# Editing a minibinder against a plant acid phosphatase

The starting design is a 71-residue minibinder set against an acid phosphatase from a flowering plant. Its first strand pairs with a target strand, while its second strand, a loop and a helix cover neighbouring, largely hydrophobic side chains. All structures and binding effects here are computed from modelled interfaces, not measured.

Target, possibly one domain of the enzyme: MPYKESGSTSNLYYSFEVASTHVIMLGSYIDFDAHTQQYTWLQSDLGKIDRKRTPWVIALLHAPWYNTNEAHQGEGEDIRQAMEELLYQARVDLVFAGHVHAYERFTRIFDNKTDSCGPLYVTIGDGGNREGLTLKFKKPPSPLSLYQEPSFGHGRLRIVNETHAHWSWHRSNDTDTFVADGVLD

Starting design: MPPQVIIDIEVRRNANGEVVIAALTLRVPDENGSVSRRLPVDVPGSPEARAELERRIEEVRREVEELLRRR

Structure prediction before any mutation:
């Protein structure tokens, strides 16, 4: 069957490799509990990663698992509880989310606590002007949330080598070289 | 000295609101400035789209390596 060659039977969740990076697209609205097809696929995909060939592993999803914006609270909680440990055990480096129309960068996290072995979580706000910004963040800020900005923009992950990468986020209205937020490492 | 190709992965929301890898920029630093090539990426949801992406990445990698060889 032609589907056996891809390792995924759906175009709603999948992975691919690019630039020494293994990229995982999770289906945030596809069944995700243990014993589901997506969950079983994710276990297999994570187990196949060869960190010598792709030292970097990132995951992209829709609703953020960690979110301090007043919008969309709780929407990623069920999938987070189902899958967070899989990503943690596999040492996924970064997790990118959308859905909330504001930029937010967190510490590395596992189980609601800073954990140096967990992924770095980033919500990519909105890249355009389609639906406006979600302006309000909960106060006081969670100690897990390091930077919040309700602006349009996009991110850039610069792969320097197998052990170093630089994250930068750029507002749509800024020049290409200006970095509004960033992490070296 | 082996050539160093630096790769930038552009992450943004697409027109459908999904967070995607929108482009790669393969960059070679040079003493007189950098040489770079930006490769736009469509969401590779099908095996055919994933295979095309892999082919395009390799094509761009060869182009950048050829630029290095010309120094």
């Amino acid at each position: 069957m032609p589907y056996k060659e891809s390792g995924s039977t759906s175009n709603l969740y999948y992975s691919f490799e690019v630039a020494s990076t293994h990229v995982i697209m999770l289906g945030s609205y596809i069944d995700f509990d243990a014993h589901t097809q997506q969950y079983t696929w994710l276990q297999s995909d994570l187990g196949k990663i060869d960190r010598k060939r792709t030292p970097w592993v990132i995951a992209l999803l829709h609703a953020p698992w960690y979110n301090t914006n007043e919008a969309h609270q709780g929407e990623g909680e069920d999938i987070r509880q189902a899958m967070e440990e899989l990503l943690y055990q596999a040492r996924v480096d970064l997790v990118f989310a959308g859905h909330v129309h504001a930029y937010e960068r967190f510490t590395r996290i596992f189980d609601n606590k800073t954990d140096s072995c967990g992924p770095l979580y980033v919500t990519i706000g909105d890249g355009g002007n389609r639906e406006g910004l979600t302006l309000k963040f909960k106060k006081p800020p969670s100690p897990l949330s390091l930077y919040q900005e309700p602006s349009f923009g996009h991110g850039r992950l610069r792969i320097v080598n197998e052990t170093h990468a630089h994250w930068s986020w750029h507002r749509s209205n800024d020049t290409d070289t200006f970095v509004a937020d960033g992490v070296l490492d | 000295m082996p050539p160093q190709v630096i790769i930038d992965i552009e992450v943004r929301r697409n027109a459908n609101g999904e967070v995607v890898i929108a482009a790669l920029t393969l960059r070679v630093p040079d003493e007189n400035g950098s040489v770079s090539r930006r490769l736009p990426v469509d969401v590779p949801g099908s095996p055919e789209a994933r295979a095309e992406l892999e082919r395009r990445i390799e094509e761009v990698r060869r182009e950048v390596e050829e630029l290095l060889r010309r120094r």

## P44->M

Binder loop residue P44 rests on target Y14. What does P44->M mean for binding?

Predicted binding is essentially unaltered, so the start remains the working design. Methionine only grazes Y14, and the binder's helix loses contact with target Y14 and F16, apparently at little cost.

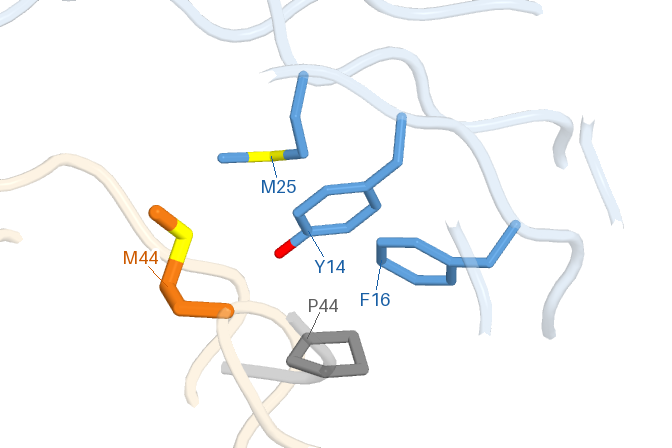
P44->M near target Y14, F16 and M25, with the old side chain gray, the new one orange and target residues blue. Dashes in these pictures mark polar contacts in a single prediction; a bond that most other predictions lack is treated as absent in the text.

## V19->W

On the binder's second strand, V19 touches target L60 and A97. Would V19->W boost affinity?

No, predicted affinity goes down, and valine stays. Tryptophan additionally reaches target M25 and F96 and hydrogen-bonds to the backbone of L61. These gains do not explain the decline, though the large ring may fit awkwardly.

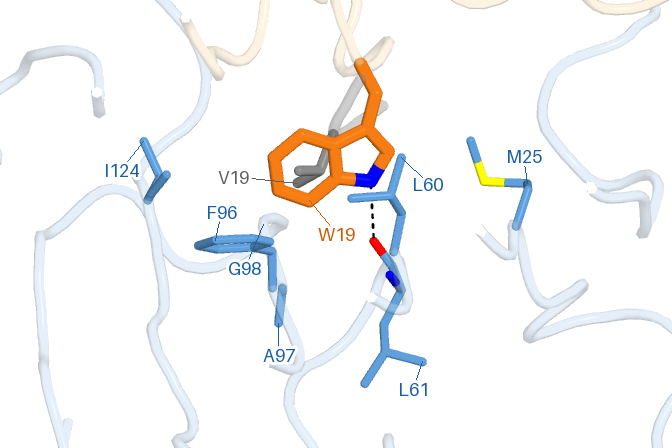
V19->W among target M25, L60, L61, F96 and A97.

## R13->K

R13, on the binder's first strand, lies against target D126. Does R13->K make it bind better?

No, modelled binding stays about the same, and the edit is dropped. Lysine contacts target G98, I124, G125 and D126 and hydrogen-bonds to the V100 backbone. One long, positive side chain seems to serve as well as the other.

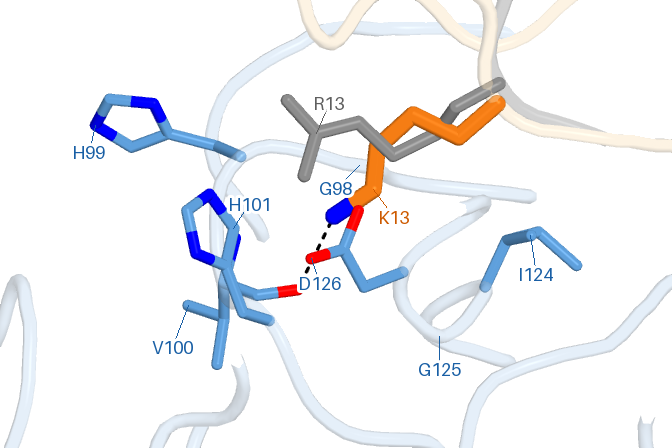
R13->K beside target G98, V100, I124 and D126.

## I7->A, S46->T and E54->R

The binder's first-strand I7 touches target A19 and pairs with the I159 backbone, while its loop S46 and helix E54 have no lasting contacts. Would I7->A, S46->T and E54->R hurt its grip?

No, they are predicted to improve it, and this becomes the working design. A7 keeps the backbone bond but leaves target A19. Binder I9 replaces L24 against target V18, and binder I21 reaches target F16. Repacking may help, but no edit can take the credit alone.

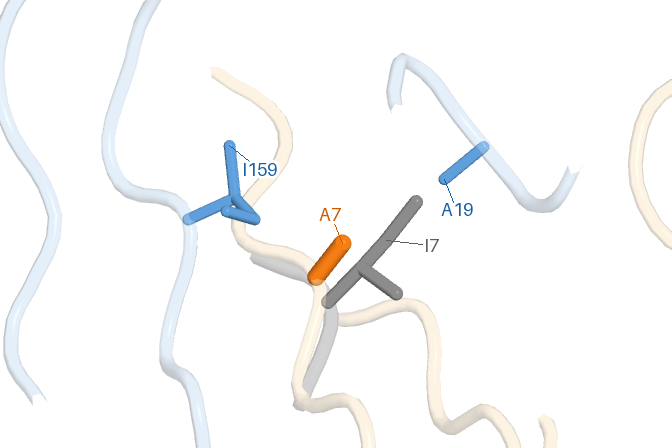
I7->A beside target A19 and I159.

## I9->W

The binder's first-strand I9 nestles among target V18, T21 and L157, pairing with the L157 backbone. What follows from I9->W?

Predicted binding is greatly reduced, so isoleucine stays. Tryptophan keeps those partners and adds target V23, but binder R12 loses its hydrogen bond to target H154 as other contacts shift. The ring probably needs more room than this site offers.

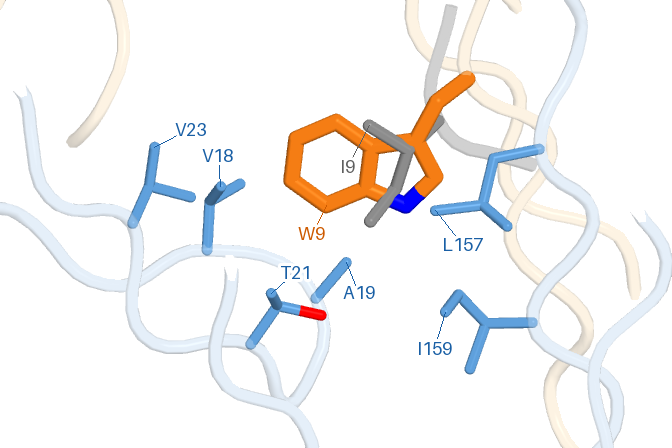
I9->W among target V18, T21, V23 and L157.

## I9->N

I9->N puts a polar amide at that same binder position, facing target V18, T21 and L157. Would affinity rise?

No, computed affinity falls sharply, and the edit is discarded. The model finds no reliable placement, so new contacts are unknown. Together with the tryptophan result, this suggests a need for a medium-sized hydrophobic side chain.

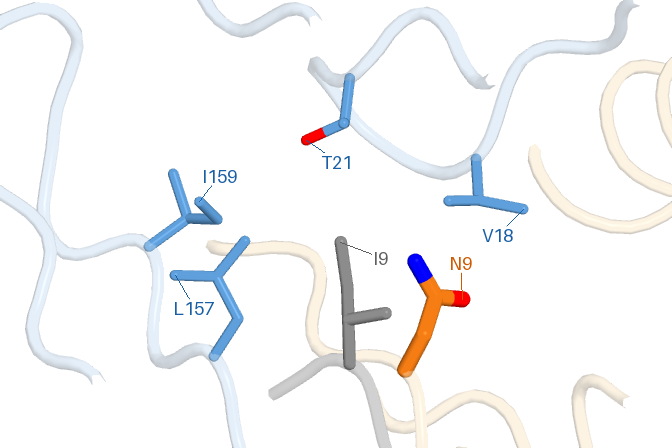
I9->N laid onto the earlier design's pose, near target V18, T21 and L157.

## R12->A

The binder's first-strand R12 lies against target H154 and hydrogen-bonds to it. Does R12->A improve binding?

No, it is expected to bind worse, so arginine remains. Alanine hardly reaches H154, and binder V11 and V19 both lose target I124. Arginine may steady this end of the strand.

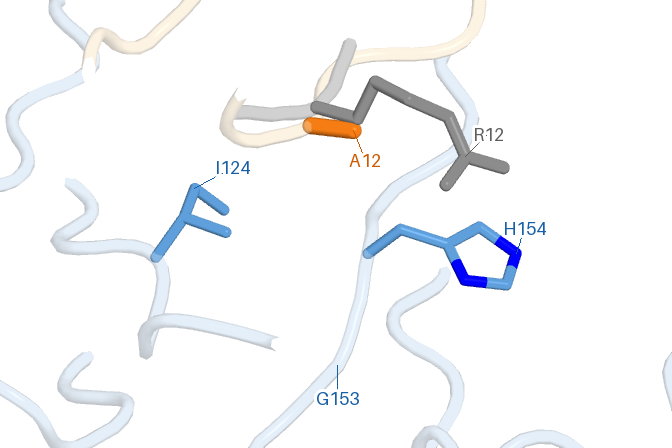
R12->A near target H154 and I124.

## Q4->W, R13->D and V19->F

Binder loop residue Q4 has no regular partner. Binder R13 now touches target G98, I124, G125 and D126, and binder V19 touches target A97 and I124. Would Q4->W, R13->D and V19->F loosen the grip?

Yes, predicted binding weakens greatly, and none is kept. W4 stays unengaged, D13 retains only target G125, and F19 adds target L60 and F96. Binder I9 loses target V18 and T21. Repulsion from target D126 or crowding by phenylalanine could contribute, but their effects cannot be separated.

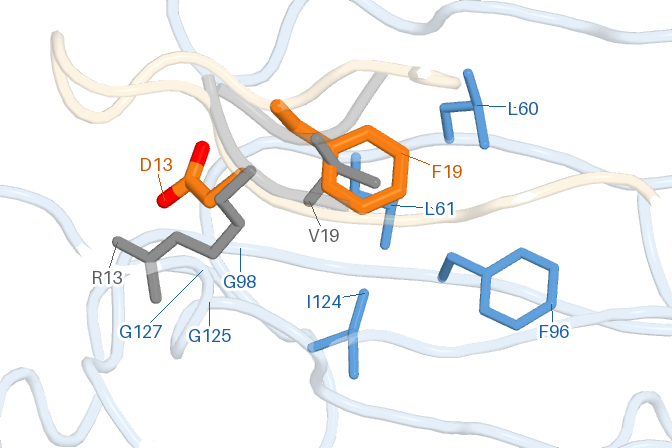
V19->F and R13->D near target L60, F96, I124 and G125.

## D8->Q

The binder's first-strand D8 touches target R156 and forms a salt bridge with target R158. How does D8->Q affect binding?

Computed binding is about unchanged, and aspartate stays. Glutamine touches both arginines without the salt bridge, suggesting that the charge pair adds little.

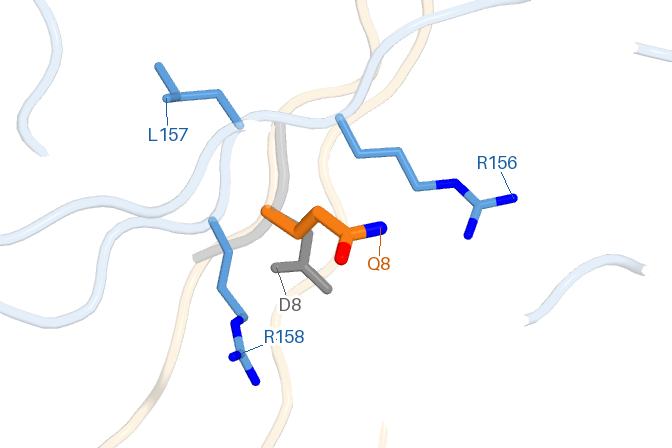
D8->Q beside target R156 and R158.

## T46->S

Binder loop residue T46 makes no consistent target contact. Would the reversal T46->S raise affinity?

No, predicted affinity stays level, and threonine remains. Serine finds no partner either. The earlier gain therefore probably comes from I7->A, E54->R or both.

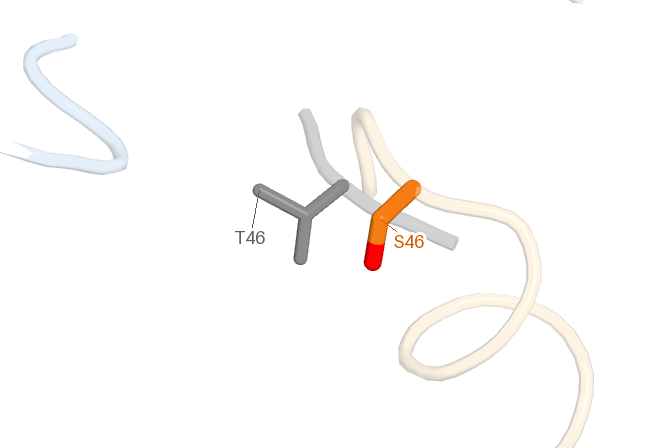
T46->S, with the old binder laid onto the new pose and no target residue close enough to draw.

## G45->S

In the same binder loop, G45 just brushes target L12. Does G45->S make binding better?

Yes, predicted binding goes up, and the edit joins the working design. Serine settles against target N11 and Y14. Binder R50 and R54 reach target S6 and Y3 respectively, although binder V19 leaves target I124. A small side chain may both fill a gap and restrain the loop.

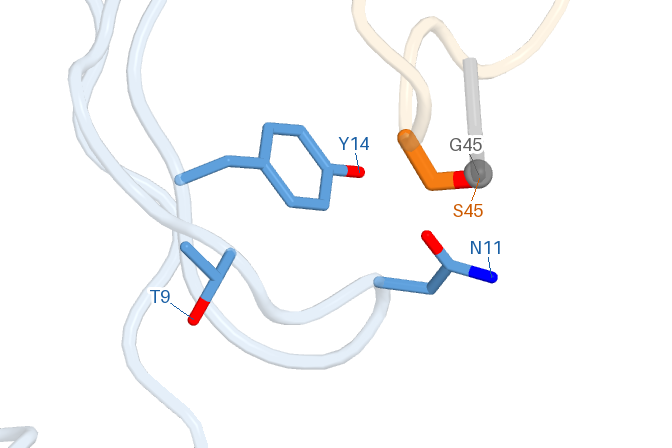
G45->S near target T9, N11 and Y14.

## S45->D

Binder S45 now sits against target N11 and Y14. Would S45->D hurt the grip?

Yes, modelled binding weakens severely, so serine stays. Aspartate keeps both partners, but the losses include binder P44's contact with target Y14 and binder R12's hydrogen bond to target H154. A charge may be costly where close packing excludes water.

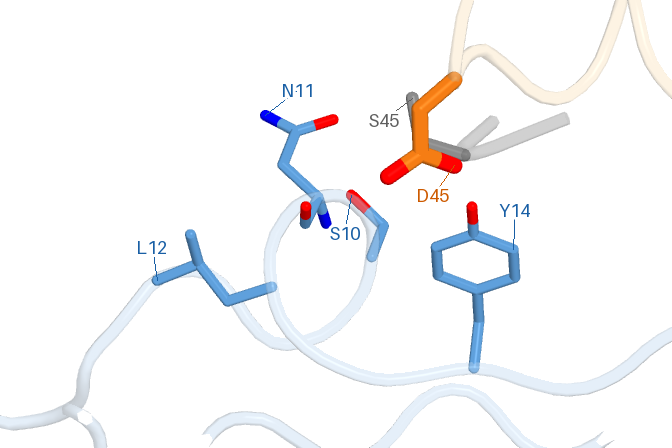
S45->D beside target N11 and Y14.

## V11->T

The binder's first-strand V11 meets target F96 and W167 and pairs with the G155 backbone. What is the consequence of V11->T?

Predicted binding is much reduced, and valine is retained. No dependable pose emerges. Threonine is close to valine in size, so the likely problem is a hydroxyl facing a hydrophobic patch.

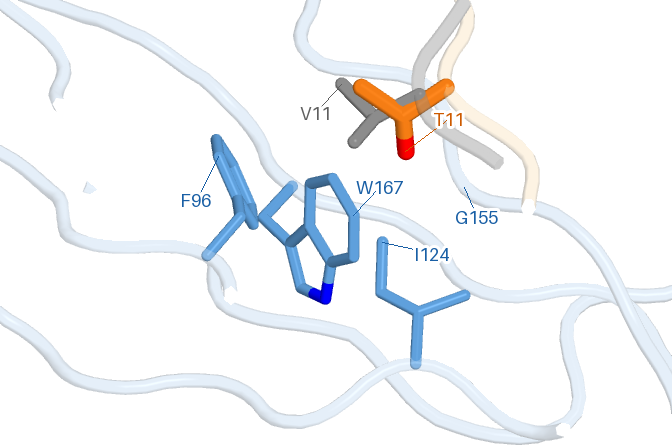
V11->T near target F96, G155 and W167.

## I6->R, V11->S and R13->K

Along the binder's first strand, I6 touches target R158, V11 meets target F96 and W167, and R13 now rests on target I124. Would I6->R, V11->S and R13->K boost affinity?

No, computed affinity drops steeply, and all are discarded. In a changed pose, S11 hydrogen-bonds to the backbone of target I124 and G127, K13 skims target N129 and E131, and R6 sits near positively charged target R156. Lost hydrophobic packing and charge repulsion are both plausible causes.

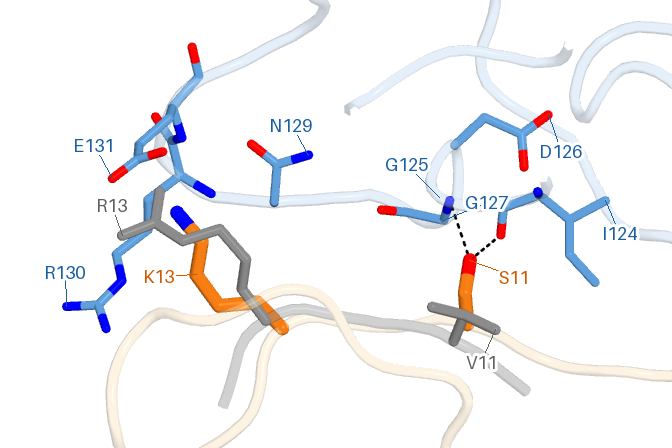
V11->S and R13->K near target I124, G127, N129 and E131, with the old binder laid onto the new pose.

## R27->E

The binder's second-strand R27 lies near target R158, another positive charge. Does R27->E help it bind?

No, predicted binding stays about the same, and the edit is not kept. Glutamate forms a salt bridge with R158, while binder D8 gains one with target R156 but loses packing against R158. Binder I57 also leaves target V18, so gains and losses may cancel.

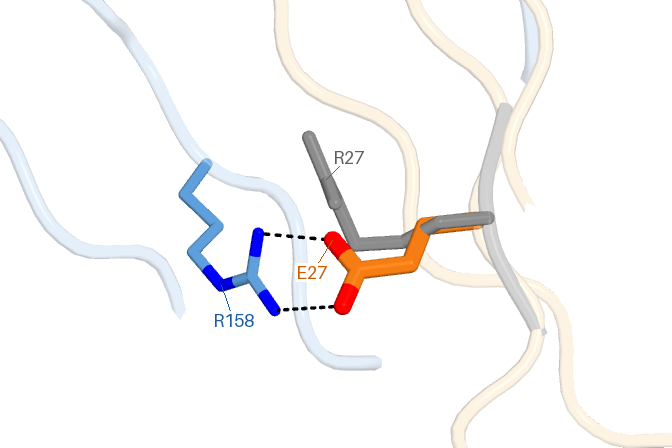
R27->E beside target R158.

## V11->A, R13->L and L26->I

Binder V11 contacts target F96 and W167, binder R13 touches target I124, and the binder's second-strand L26 has no stable partner. Would V11->A, R13->L and L26->I weaken the grip?

Yes, weaker binding is predicted, and the working design stands. A11 keeps target F96 and the backbone bond but loses W167. L13 meets target G98, G125 and D126, and I26 remains unengaged. Alanine may underfill the aromatic patch, though this design does not isolate it.

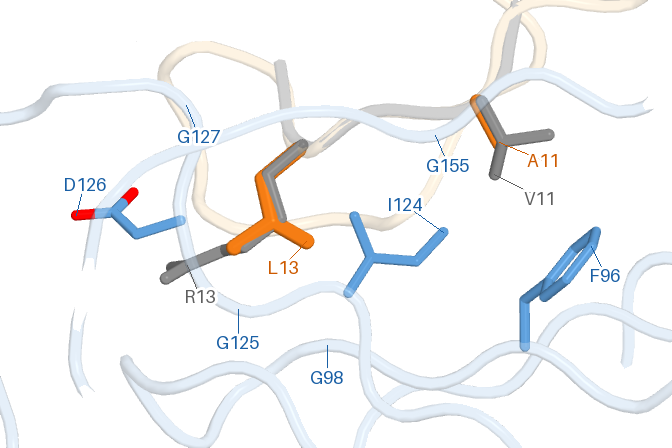
R13->L and V11->A near target F96, G98, D126 and G155.

## D8->E, R27->E and R50->L

Binder D8 forms a salt bridge with target R158, with binder R27 nearby. On the binder's helix, R50 pairs with target E5 and touches S6 and F16. What do D8->E, R27->E and R50->L do to binding?

Predicted binding is essentially unaltered, and none carries forward. E27 takes over the salt bridge, E8 touches target R156 and R158, and L50 lies against target Y14 and F16. Hydrophobic contact may offset the lost pairing with target E5.

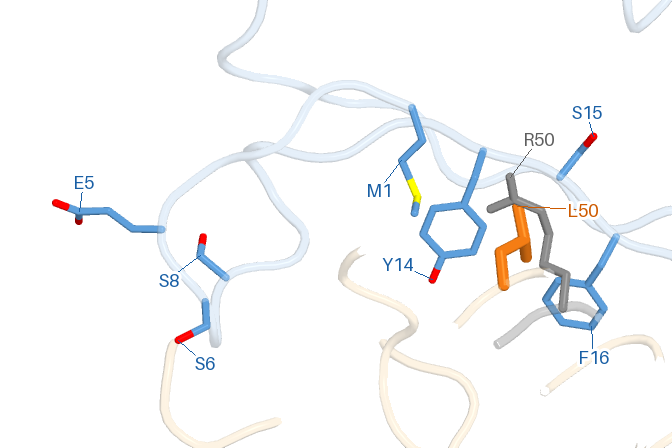
R50->L near target E5, S6, Y14 and F16.

## The resulting design

The best design carries I7->A, G45->S, S46->T and E54->R. It is predicted to bind far better than the start, with a confidently modelled interface.

Final sequence: MPPQVIADIEVRRNANGEVVIAALTLRVPDENGSVSRRLPVDVPSTPEARAELRRRIEEVRREVEELLRRR

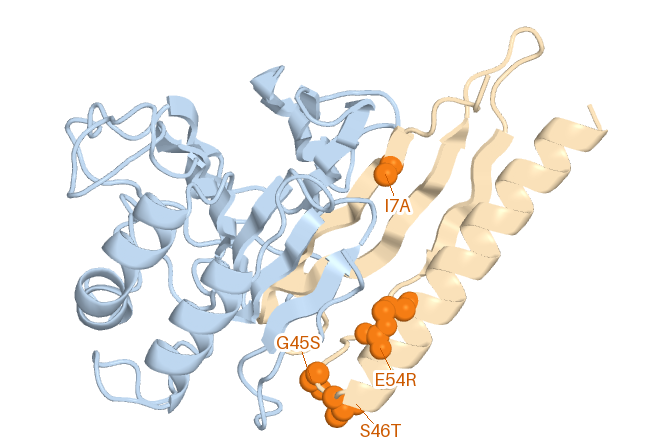
The final complex, with the target pale blue, the binder pale orange and side chains that differ from the start as orange spheres.

## What does this target want from a binder?

The predictions favor a strand whose positions 7, 9 and 11 pair with the backbone of target I159, L157 and G155. They prefer isoleucine at binder position 9, against target V18 and T21, valine at 11, against target F96 and W167, and arginine at 12, reaching target H154. Alanine suffices at 7. Beyond that strand, they favor valine at binder position 19 and a small, neutral serine at 45, beside target N11 and Y14.

They disfavor tryptophan at binder positions 9 and 19, polar side chains at 9 and 11, and aspartate at 45. Rearranging salt bridges around target R158 makes little predicted difference, and added contacts appear to matter less than matching side-chain size and polarity to each site.